Researcher: The surface this nanobody covers combines a helix, a loop and a short strand on 4a-hydroxytetrahydrobiopterin dehydratase from Paramecium.

The target sequence is: MSIQNGNQLQYVSQLVQMSLNCLQILLFKLTFSMLHHFSKYRFTLNKVANLDSIKVFIKDLKDVASIVPSKLDETEVQLSLQIHALEKNWKINSKSLAKEYKFETFKQAFVFMNTVSHLADQMSHYPKWINVYNKLSVEITTQDVSGISVKDVLLAYLMESTYKDVKELNPEHVGEISKVSAPQLLQNWNANFTQYQEILKKNVHKL

The starting binder is: QVQLQESGGGLVQAGGSLRLSCAASGNIDSIKSLGWYRQAPGKEREFVAAIYRSGLILYADSVKGRFTISRDNAKNTVYLQMNSLKPEDTAVYYCASIKRKYWGQGTQVTVSS

Modeller: Every structure and binding effect here is computed, not measured. Numbering runs sequentially along each chain, without an antibody scheme.

Researcher: What happens with Tyr52Pro and Leu56His together, in the binder's CDR2?

Modeller: Tyr52 rests against target Asp165 and Leu169, and Leu56 against target Thr162 and Val180. The mutant comes out far behind our reference, the starting design, in the prediction. No reliable pose emerges, and either change could be responsible.

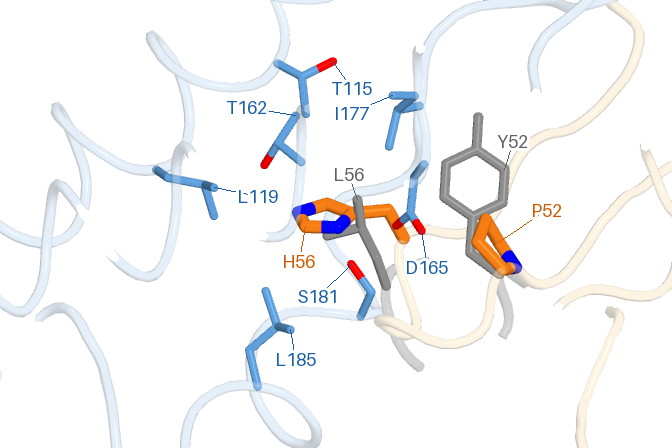
Tyr52Pro and Leu56His near target Thr162 and Asp165, with old side chains gray, new ones orange and target residues blue. The close-ups each come from a single predicted structure, whose polar contacts are dashed; some don't hold up in repeat predictions, and the text doesn't count them.

Researcher: And Tyr52Asn with Arg100Tyr?

Modeller: Besides Tyr52, this replaces a CDR3 arginine that touches and hydrogen-bonds to target His173. The pair underperforms badly in silico, leaving no trustworthy contacts to interpret.

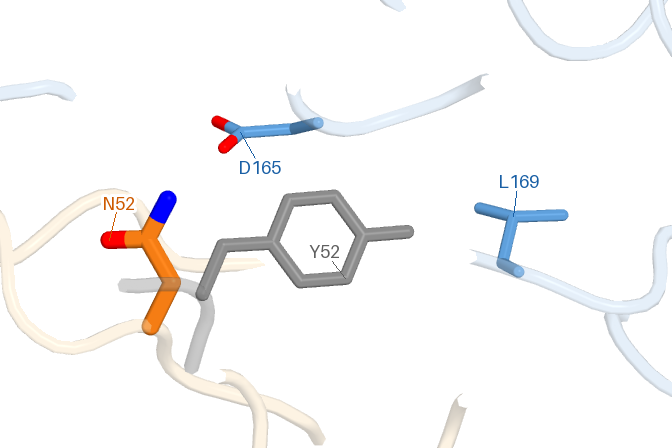
Tyr52Asn, overlaid on the earlier pose, beside target Asp165 and Leu169.

Researcher: What about Leu56Asn alone?

Modeller: Replacing the leucine against target Thr162 and Val180 puts the mutant far behind in the prediction. Its placement is uncertain, but a polar amide probably suits that partly nonpolar patch poorly.

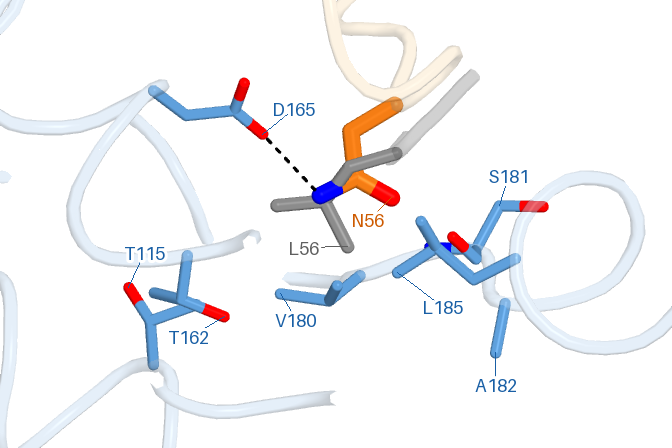
Leu56Asn near target Thr162, Val180 and Ala182.

Researcher: And Tyr52Asn by itself?

Modeller: Without the ring against target Asp165 and Leu169, the binder greatly underperforms in silico. The pose is unresolved, though asparagine plausibly offers Leu169 too little nonpolar surface.

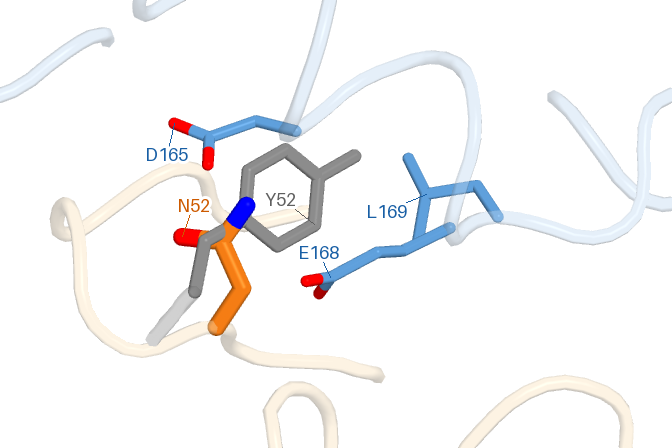
Tyr52Asn beside target Asp165, Glu168 and Leu169.

Researcher: How does Tyr52Lys fare?

Modeller: It replaces the same ring and also lands far behind in the prediction, with no dependable pose. A positive charge near target Asp165 apparently cannot substitute for the packing.

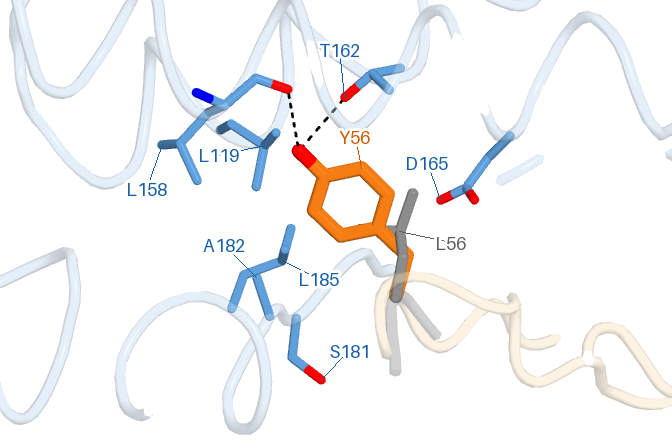
Tyr52Lys beside target Asp165, Glu168 and Leu169.

Researcher: What of Leu56Tyr with Arg100Tyr?

Modeller: Leu56 meets target Thr162 and Val180, while Arg100 meets target His173. In silico, this mutant underperforms severely and cannot be placed with confidence. Tyrosine may crowd position 56, but neither change is isolated.

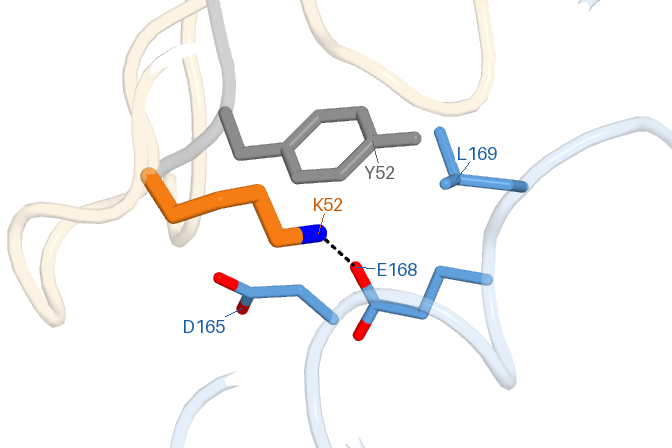
Leu56Tyr near target Leu119, Thr162 and Leu185.

Researcher: What does Tyr59Ile do?

Modeller: Tyr59 lies against target Lys179 and forms backbone hydrogen bonds with Ser178 and Lys179. The prediction is level, so the reference stays. Isoleucine keeps those contacts, probably because backbone pairing depends little on the side chain.

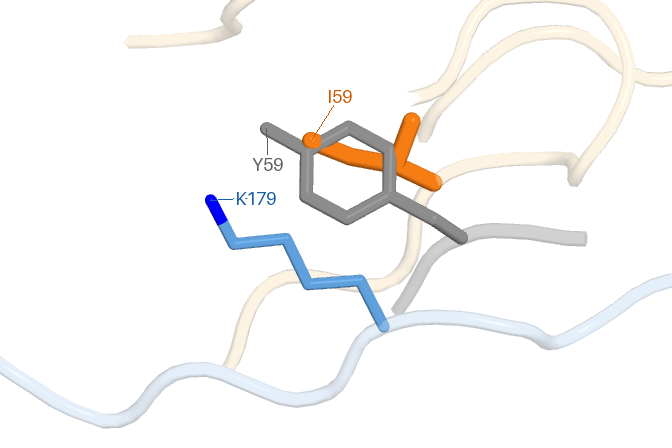
Tyr59Ile beside target Lys179.

Researcher: And Ile98Leu, in CDR3?

Modeller: Ile98 touches target Leu169. The mutant comes out far ahead in the prediction and becomes the reference. Leu98 itself makes no persistent contact here, while binder Ser54 gains a backbone hydrogen bond to target Asp165 and binder Arg100 stops packing against His173. Moving the side chain's branch may let the loop settle, but the contacts don't explain so large a gain.

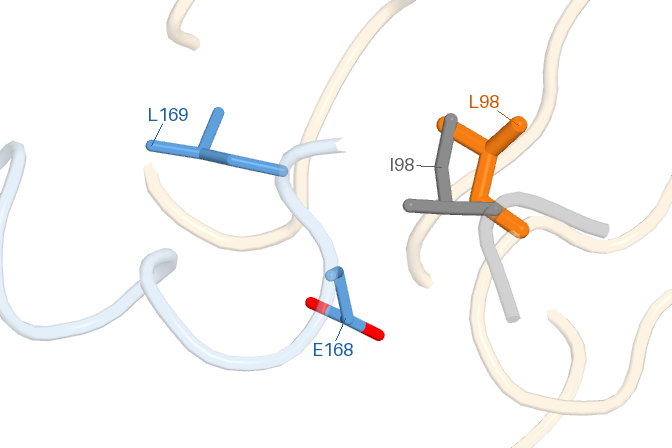
Ile98Leu near target Glu168 and Leu169.

Researcher: What about Leu58Ile?

Modeller: Leu58 sits against target Ile177. This mutant underperforms in silico and is dropped. Isoleucine still reaches Ile177, and binder Arg100 regains its packing against target His173, so the cause is unclear; branching nearer the backbone may fit less well.

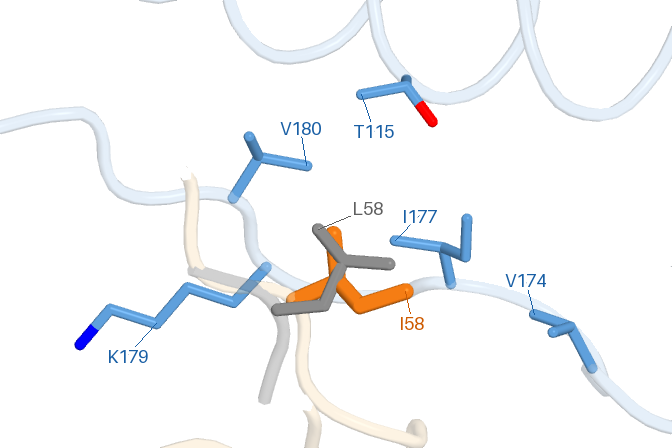
Leu58Ile near target Val174, Ile177 and Val180.

Researcher: How about Tyr52Phe with Lys101Asp?

Modeller: Tyr52 contacts target Asp165 and Leu169, whereas Lys101, in CDR3, has no lasting partner. The pair outperforms the reference in silico, and both changes carry forward. Phe52 keeps the packing, and Asp101 makes no regular contact either. Framework Phe47 gains a backbone hydrogen bond with target His173 and contact with Val174, while Ser54 loses its backbone bond. This mutant alone cannot apportion the credit.

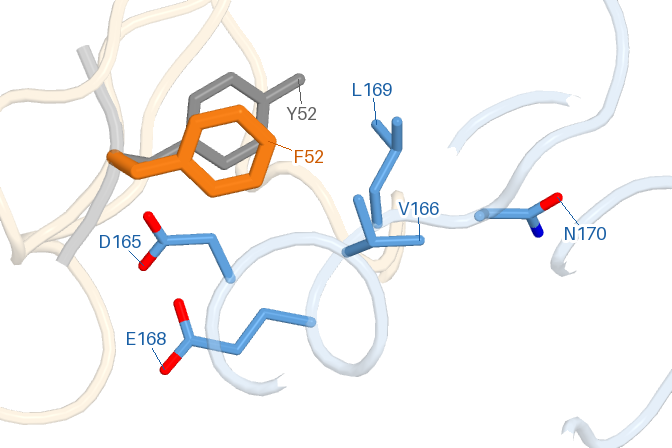
Tyr52Phe near target Asp165, Val166 and Leu169.

Researcher: And Phe52Tyr, keeping Asp101?

Modeller: Restoring the hydroxyl to the ring against target Asp165 and Leu169 leaves the mutant behind in the prediction, so Phe52 stays. Tyrosine touches the same residues, but Phe47's new contacts vanish as Ser54's backbone bond returns. This isolates position 52, which seems to prefer a wholly nonpolar side chain.

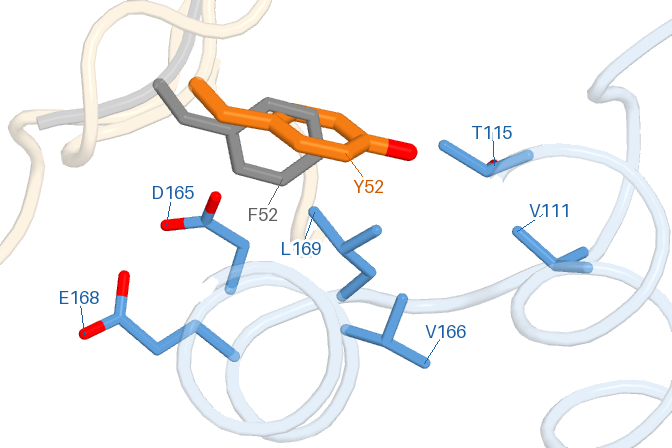
Phe52Tyr near target Asp165, Val166 and Leu169.

Researcher: What happens with Leu34Tyr and Tyr59Glu?

Modeller: Leu34, in CDR1, has no stable target contact; Tyr59 pairs with target Ser178 and Lys179. The mutant roughly ties in silico, and neither change is kept. Tyr34 stays uninvolved and Glu59 preserves the pairing, again suggesting that the backbone matters most there.

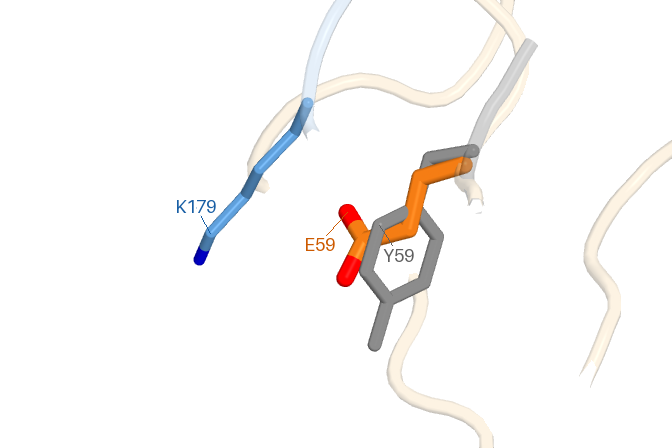
Tyr59Glu beside target Lys179.

Researcher: And Phe52Leu?

Modeller: Phe52 covers target Asp165 and Leu169. Leucine comes out ahead in the prediction, giving a new reference. It keeps both contacts, while binder Tyr37 hydrogen-bonds to the backbone of target His173 and binder Arg53 meets target Glu168. Phe47 shifts from target His173 and Val174 to Gly175. A smaller nonpolar side chain may let its neighbours settle closer.

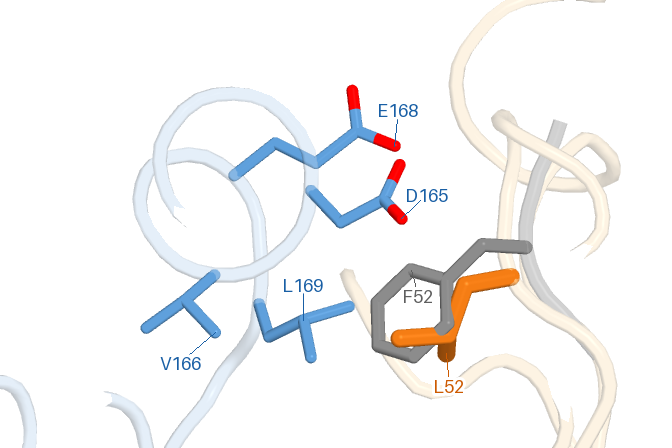
Phe52Leu near target Asp165, Glu168 and Leu169.

Researcher: What does Leu98Tyr do?

Modeller: In this reference, Leu98 shares a backbone hydrogen bond with target Asn170. The mutant underperforms heavily in silico. Tyrosine touches target Glu168, Leu169, Asn170 and His173, hydrogen-bonding to the latter two, but binder Tyr37, Phe47 and Leu56 lose their respective contacts with His173, Gly175 and Thr162. The ring probably gains its contacts by displacing the wider interface.

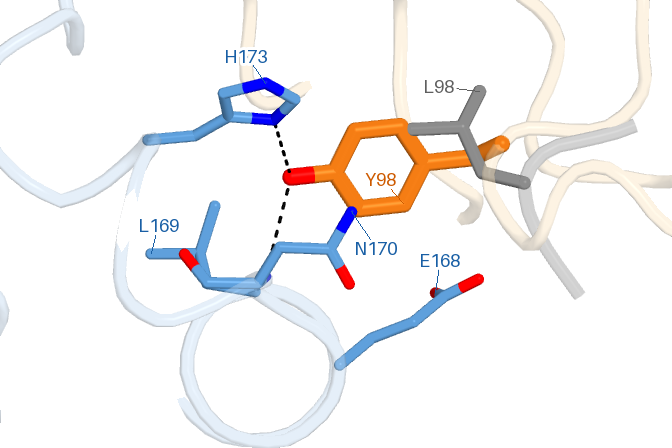
Leu98Tyr near target Asn170 and His173, with the old binder overlaid on the new pose.

Researcher: How does Tyr59Trp fare?

Modeller: Tyr59 runs alongside target Ser178 and Lys179. The prediction is essentially unchanged, as is the reference. Tryptophan retains the backbone bonds and Lys179 packing, so its extra bulk seems merely tolerated.

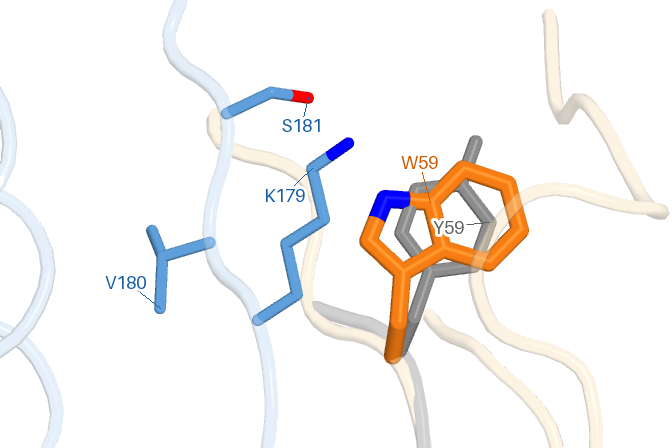
Tyr59Trp beside target Lys179, Val180 and Ser181.

Researcher: And Ile57Arg?

Modeller: Ile57 pairs its backbone with target Ser181 and touches Ser181 and Pro183. The mutant draws level in silico and is not adopted. Arginine keeps the pairing and the Pro183 contact, which may suffice, although binder Leu56 and Ala60 lose contacts with target Val180 and Ser178.

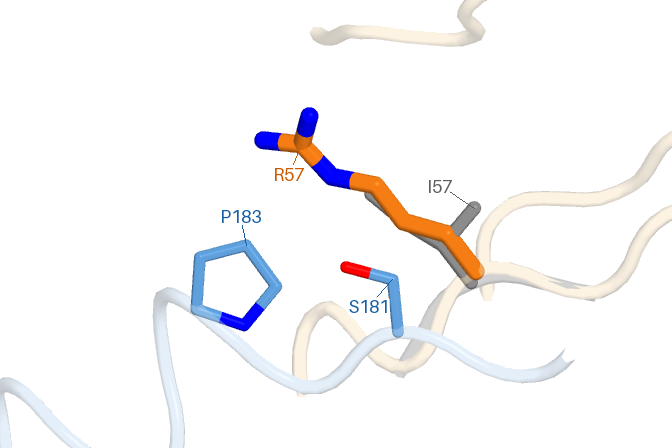
Ile57Arg beside target Ser181 and Pro183.

Researcher: What about Leu56Ile with Tyr59Ser?

Modeller: Leu56 now nestles among target Leu119, Thr162, Val180 and Ala182, and Tyr59 leans on Lys179. Neither ahead nor behind in the prediction, the mutant leaves the reference in place. Ile56 touches target Thr162 and Leu185, while Ser59 loses the packing but keeps the backbone bonds. Retaining aliphatic character at 56 and pairing at 59 appears sufficient.

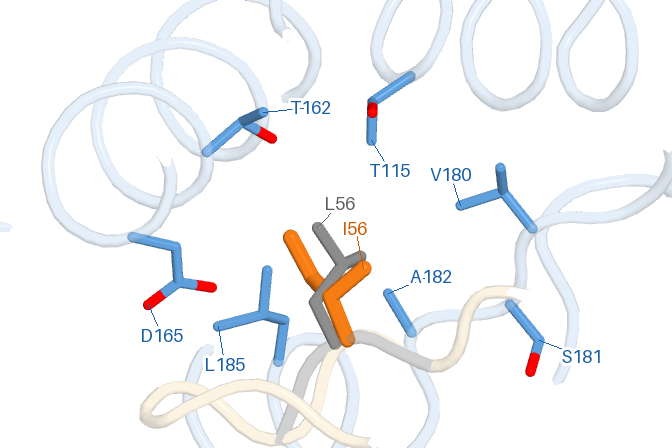
Leu56Ile near target Thr162, Val180 and Leu185.

Researcher: Which design is best overall?

Modeller: The one carrying Tyr52Leu, Ile98Leu and Lys101Asp, although Asp101's own contribution is unknown. It comes out far ahead of the start in the prediction, with a confidently modelled interface.

Its sequence is: QVQLQESGGGLVQAGGSLRLSCAASGNIDSIKSLGWYRQAPGKEREFVAAILRSGLILYADSVKGRFTISRDNAKNTVYLQMNSLKPEDTAVYYCASLKRDYWGQGTQVTVSS

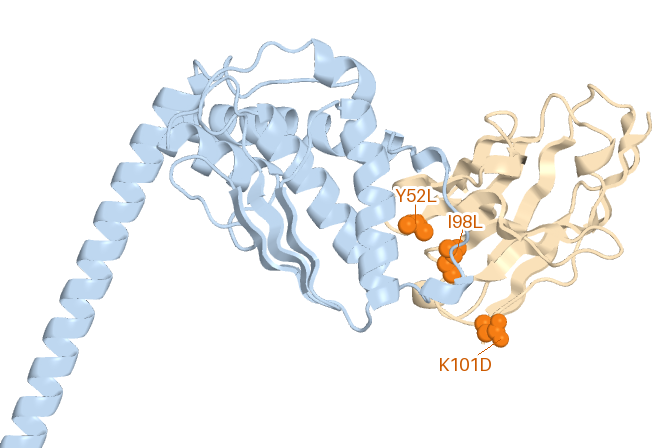
The final complex, with the target pale blue, the binder pale orange and side chains differing from the start as orange spheres.

Researcher: So what does this target want from a binder?

Modeller: The predictions favor a CDR2 whose backbone at 57 and 59 pairs with the target strand from Ser178 to Ser181; side chains there can vary, especially at 59. Nearby they favor nonpolar packing: leucine at 52 against target Asp165 and Leu169, leucine or perhaps isoleucine at 56 against Thr162, and leucine over isoleucine at 58 against Ile177. Leucine is also preferred at 98, beside the target loop.

Polar contacts surround this core in the model, though their importance is untested: binder Ser54 bonds to target Asp165, Tyr37 and Ser97 to target His173, and Ser33 to target Glu168, which also forms a salt bridge with binder Arg53. The predictions argue against asparagine or lysine at 52, asparagine at 56 and tyrosine at 98, however many local contacts that ring adds.